User: The target is a probable thioredoxin from Euryarchaeota.

Target sequence: MVVKIEVFTSPTCPYCPMAIEVVDEAKKEFGDKIDVEKIDIMVDREKAIDYGLMAVPAIAINGVVRFVGAPGREELFEAISDEIE

Starting nanobody, numbered sequentially along the chain: QVQLVESGGGLVQAGGSLRLSCAASGFTSDIYTTGWYRQAPGKQRELVAAIDSDGDTEYGDSVKGRFTISRGNAKNTVYLQMNSLSVEDTAVYYCARLDLVESPDGPGFYRFYWGQGTQVTVSS

All structures and binding outcomes here are predictions, with no measurements behind them.

The binder's F112, in CDR3, lies against target I41, L53, M54, A55 and V56, with a backbone hydrogen bond to M54. What does F112M do?

Advisor: Predicted binding is about the same, so the starting design remains the running best. M112 keeps the backbone bond and meets target I41, M42, M54 and V56. Binder L98 gains target C13, while binder W114 loses target R45. A flexible hydrophobic chain seems an adequate substitute for the ring.

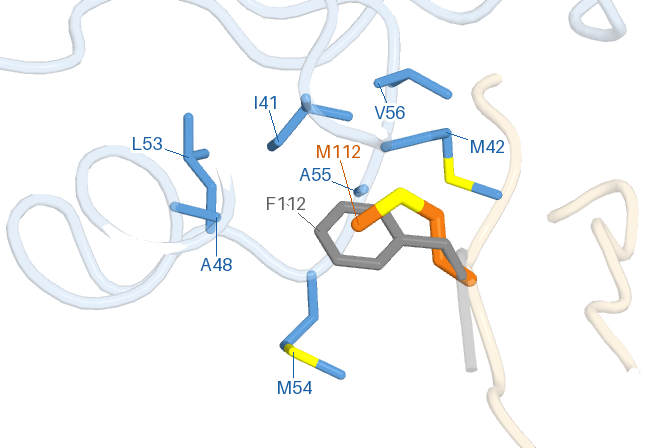
F112M, with the old side chain in gray, the new one in orange, and target residues including I41, M42, M54 and V56 in blue. Each close-up shows one of several predicted models, with close polar atoms joined by dashes; a bond that most other predictions lack is treated as absent in the text.

User: G108 in CDR3 only grazes target Y15, G69 and A70. How about G108K?

Advisor: No real change in affinity is expected, and the mutation is not kept. The lysine rests against target Y15, but binder P107 loses target G69 and A70, and binder L98 loses target T12. The gain and losses may cancel.

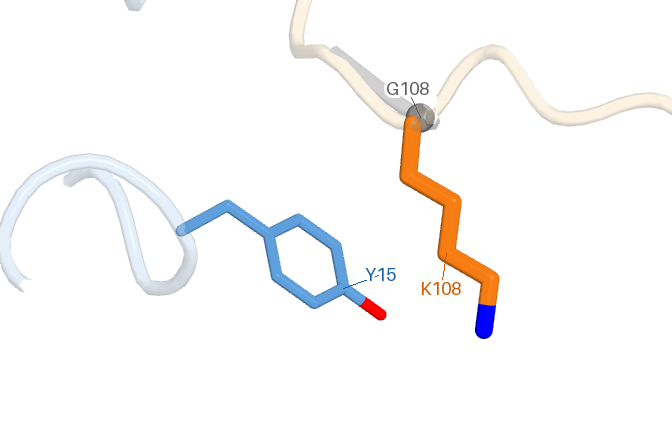
G108K beside target Y15.

User: R111, also in CDR3, contacts target M54. What happens with R111H?

Advisor: It performs much like the running best in silico, so arginine stays. The histidine contacts target A55 instead, and binder A96 picks up target M42. Arginine's length and charge appear dispensable here.

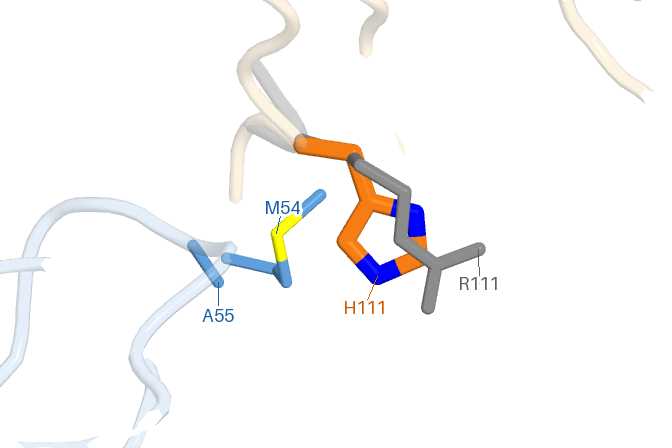
R111H with target M54 and A55.

User: The binder's L98, in CDR3, sits against target T12. How does L98S fare?

Advisor: It brings a large predicted loss and is dropped. The nanobody can no longer be placed reliably on the target, so the serine's contacts are unknown. Leucine probably supplies nonpolar bulk that supports the interface or the shape of CDR3, which a small polar residue cannot.

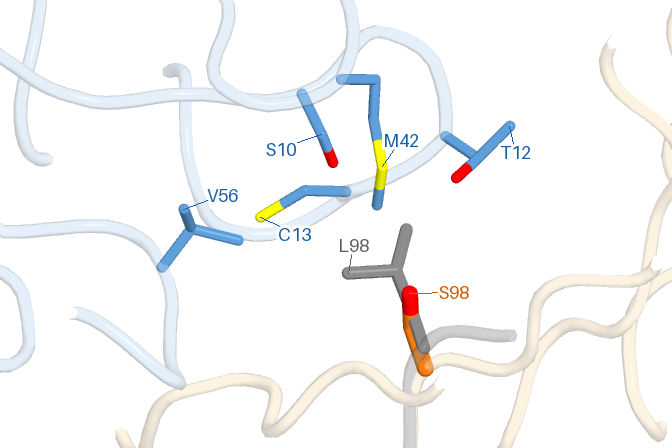
L98S near target S10, T12, C13, M42 and V56.

User: P107 in CDR3 rests on the target loop at G69 and A70. What about P107L?

Advisor: This design is expected to be a weaker binder, and proline stays. Its binding arrangement is uncertain. Proline restricts the backbone and may hold CDR3 in a shape that fits this loop, something leucine's greater size would not replace.

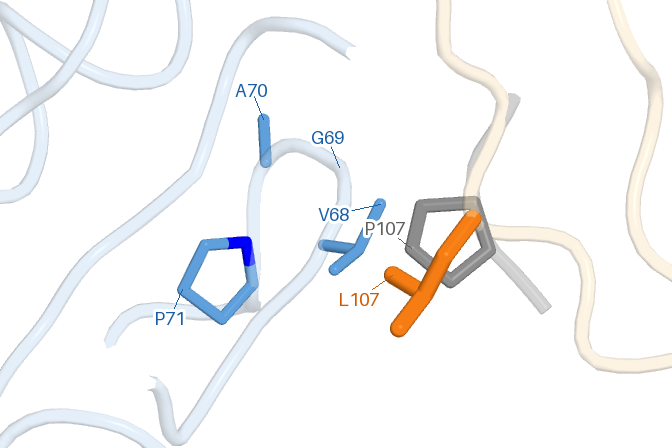
P107L alongside target V68, G69, A70 and P71.

User: Suppose binder F112, which touches target I41 and the stretch from L53 to V56, is mutated with F112K?

Advisor: That is a poorer predicted binder, and it is set aside. No dependable bound structure emerges. The likely difficulty is putting a charge among nonpolar side chains, where it would shed water without finding a partner.

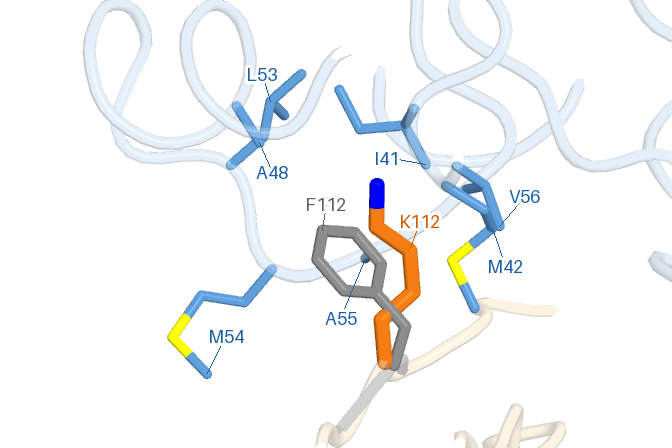
F112K laid onto the earlier design's pose, among target I41, M42, L53, M54 and V56.

User: Y110 in CDR3 lies against target P14 and Y15, and its backbone hydrogen-bonds to that of target V56. What does Y110R do?

Advisor: It is expected to reduce affinity sharply, so tyrosine is retained. The prediction does not settle on how the chains meet. A tyrosine ring suits the ring faces of proline and another tyrosine, and a flexible, charged arginine probably cannot reproduce that fit.

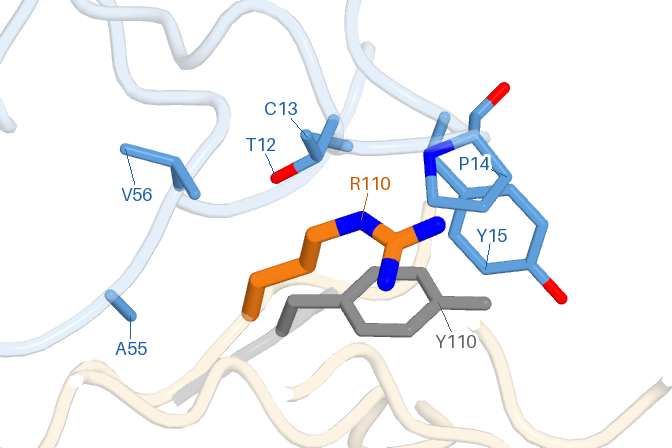
Y110R overlaid on the earlier design's pose, near target P14, Y15 and V56.

User: What if binder R111, next to target M54, has its charge reversed by R111E?

Advisor: Predicted affinity hardly moves, and the running best is unchanged. The glutamate only brushes target M54 and A55, while binder L98 gains target C13. Tolerance of either charge suggests that electrostatics matter little at this position.

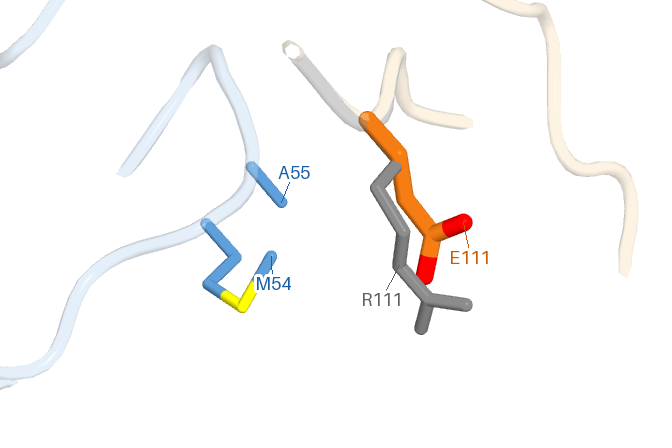
R111E beside target M54 and A55.

User: T33 in CDR1 makes only glancing contact with target T12. How does T33R compare?

Advisor: It underperforms in silico and is not kept. The arginine does settle against target T12, so the contacts alone do not explain the loss. Its bulk or charge may be costly to accommodate.

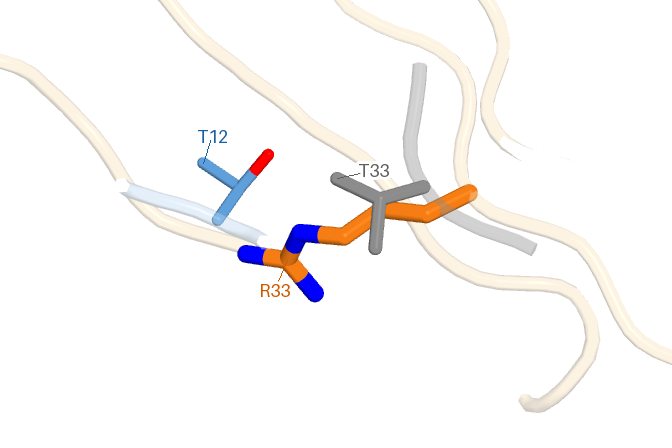
T33R next to target T12.

User: Back at binder P107, which contacts target G69 and A70, what comes of P107M?

Advisor: The result is a predicted loss, so proline again stays. The model is too uncertain to assign new contacts. With both leucine and methionine falling short, proline's shape and rigidity seem to matter more than hydrophobicity alone.

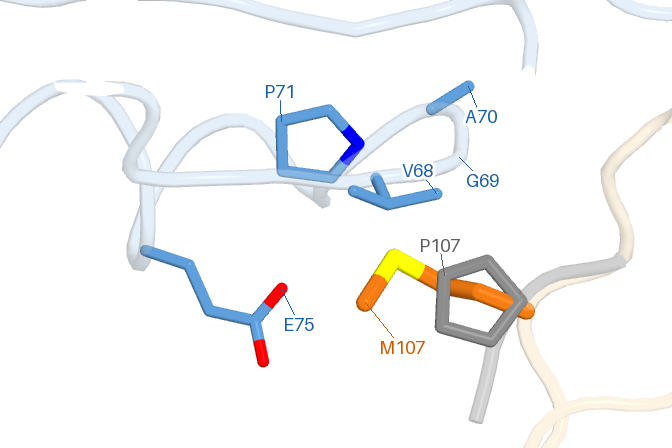
P107M near target V68, G69, A70, P71 and E75.

User: F112Y adds a hydroxyl to the binder ring that meets target I41 and L53 through V56. What is the effect?

Advisor: It is expected to enhance affinity, and this design becomes the running best. Y112 contacts target I41, M42, L53, M54 and A55, though no longer V56. It keeps the backbone bond to M54 and adds a hydrogen bond to the backbone of L53. Binder L98 shifts from target T12 to C13. Tyrosine probably helps by filling the nonpolar site while satisfying a polar backbone group.

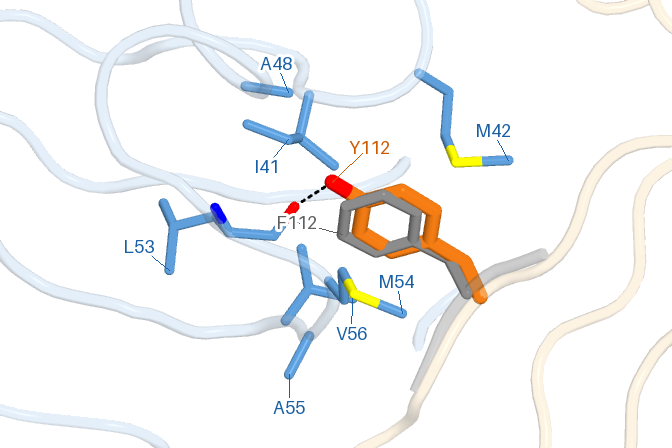
F112Y among target I41, M42, L53, M54 and A55.

User: With Y112 in place, binder T33 is still only just in reach of target T12. What about T33V?

Advisor: This is a better predicted binder, so the running best now carries T33V and F112Y. V33 lies against target P14, and binder L98 regains target T12. Valine is about the size of threonine, with a methyl in place of the hydroxyl, which plausibly suits the nonpolar proline ring.

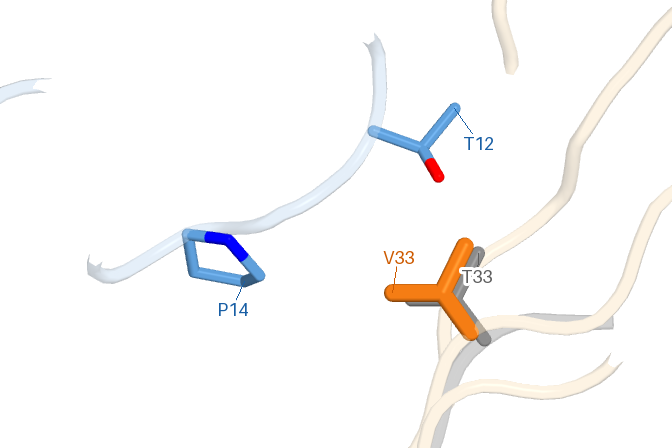
T33V with target T12 and P14.

User: Binder Y112 now spans target I41, M42, L53, M54 and A55, hydrogen-bonding to L53 and M54. How does Y112A fare?

Advisor: A weaker binder is expected, and tyrosine stays. Alanine retains only the backbone bond to target M54. Removing the ring presumably leaves the site unfilled, and the backbone bond cannot make up for it.

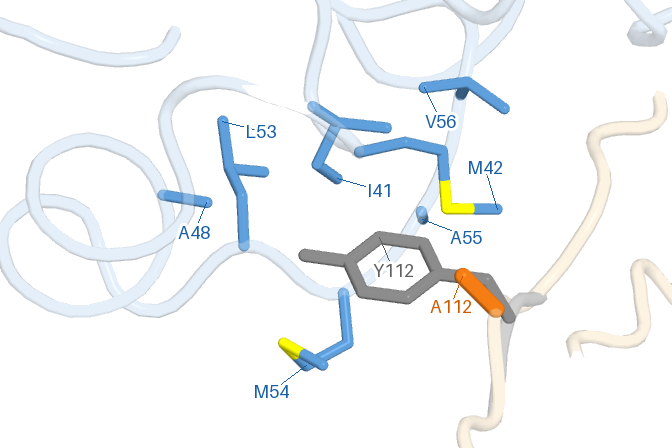
Y112A facing target I41, M42, L53, M54 and A55.

User: In the running best, binder R111 merely skims target M54 and A55. What does R111W do?

Advisor: It is expected to reduce affinity and is not carried forward. The tryptophan makes fuller contact with both target residues, while binder L98 loses target T12. The cause is unclear, although such a large ring might disturb how its CDR3 neighbours sit.

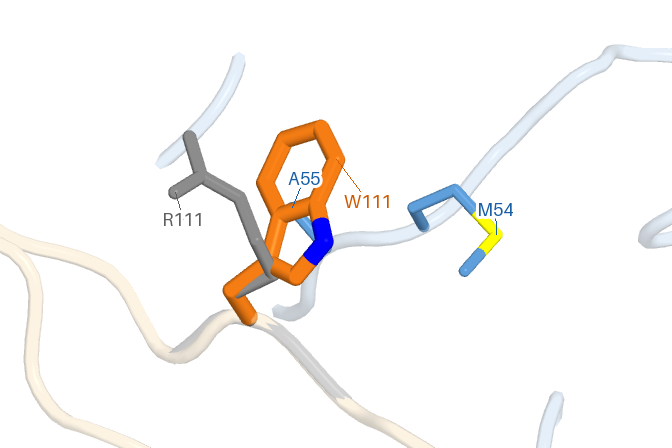
R111W alongside target M54 and A55.

User: F109 in CDR3 touches target A55 and the strand residue V68. And F109Q?

Advisor: It underperforms by a wide margin in silico, so phenylalanine stays. Glutamine still reaches target A55 and V68, but binder V33 loses target P14 and binder A50 loses target T12. A polar amide is probably a poor match for this nonpolar patch, and the losses elsewhere suggest that the nanobody sits differently.

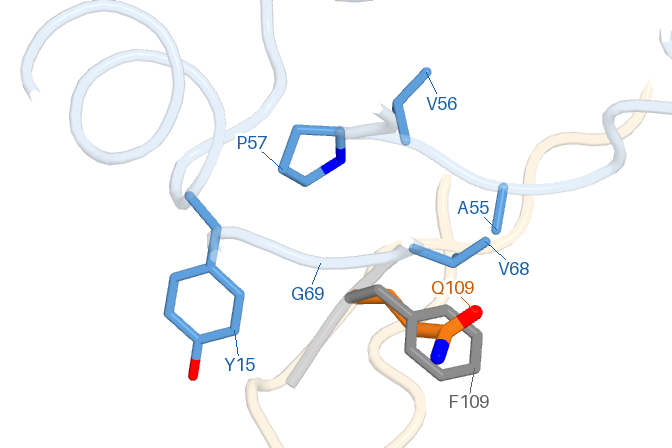
F109Q near target Y15, A55, V56 and V68.

User: Binder Y112 sits among target I41, M42 and L53 through A55, with its hydroxyl at the L53 backbone. What happens with Y112K?

Advisor: The predicted loss is large, and the running best stands. There is no trustworthy placement from which to read contacts. As with F112K, a charge in this nonpolar site is the likely problem, and here the hydroxyl is given up as well.

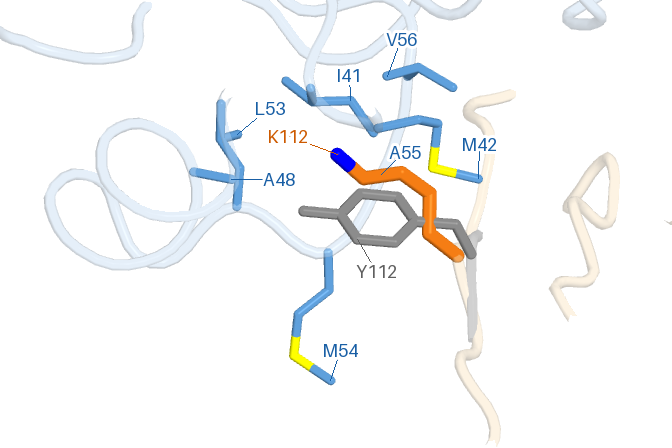
Y112K superimposed on the earlier design's pose, with target I41, M42, L53, M54 and A55.

User: E58 in CDR2 lightly brushes target P11 and T12. How about E58S?

Advisor: The two designs are roughly level in silico, so the mutation is not adopted. Serine makes only faint contact with target T12. Glutamate apparently contributes little, and removing its charge is not enough to help.

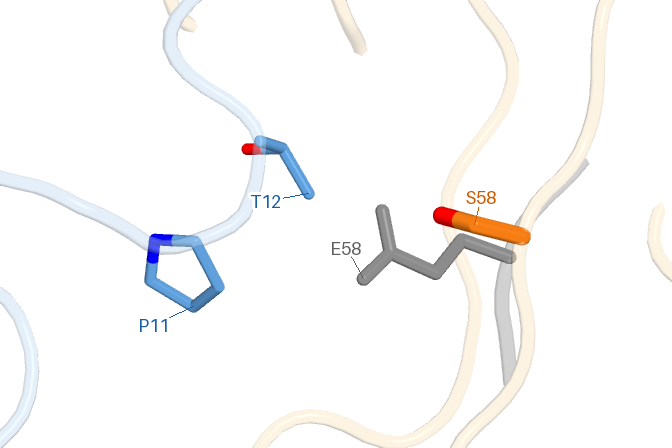
E58S beside target P11 and T12.

User: And if that same binder E58, at the fringe of target P11 and T12, is replaced through E58W?

Advisor: That gives a predicted gain and becomes the running best. W58 rests against target T12, although binder V33 loses target P14, and binder A50 and L98 lose target T12. Since serine makes no real difference, the benefit probably comes from the broad ring covering T12 more than from removal of the charge.

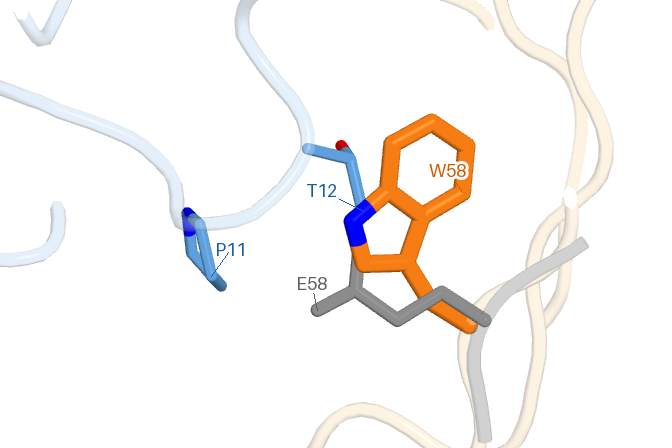
E58W with target P11 and T12.

User: Which design is best overall?

Advisor: The one combining T33V, E58W and F112Y. It is expected to be a much stronger binder than the starting nanobody, and its interface is modelled with confidence.

Final sequence: QVQLVESGGGLVQAGGSLRLSCAASGFTSDIYVTGWYRQAPGKQRELVAAIDSDGDTWYGDSVKGRFTISRGNAKNTVYLQMNSLSVEDTAVYYCARLDLVESPDGPGFYRYYWGQGTQVTVSS

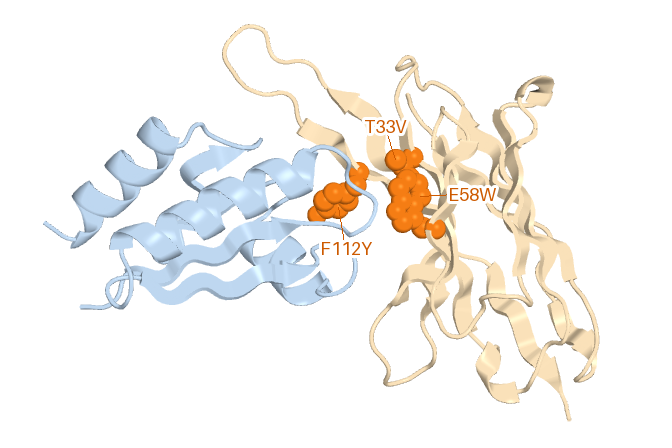
The whole final complex, with the target in pale blue, the binder in pale orange and the side chains that differ from the start as orange spheres.

User: What does this target want from a binder?

Advisor: The predictions favor a largely nonpolar, aromatic interface carried by CDR3, with the backbones of binder 110 and 112 hydrogen-bonded to target V56 and M54, respectively. Position 112 needs a large, uncharged side chain. Phenylalanine and methionine serve, but tyrosine, which also bonds to the backbone of target L53, does best.

They also favor keeping binder Y110 against target P14 and Y15, binder F109 against target A55 and V68, the rigid binder P107 against target G69 and A70, and the hydrophobic binder L98 against target C13 and M42. Outside CDR3, a small nonpolar valine is preferred at 33 and a broad tryptophan at 58. The framework adds Y37 and W114 against target M42 and L47 against target T12, though no mutation tests these.

The changes to avoid are positive charges at binder 33, 110 or 112, polar replacements at 98 or 109, flexible chains in place of P107, and trimming 112 to alanine. Binder 111 accepts either charge, but tryptophan there lowers predicted affinity despite touching the target more closely.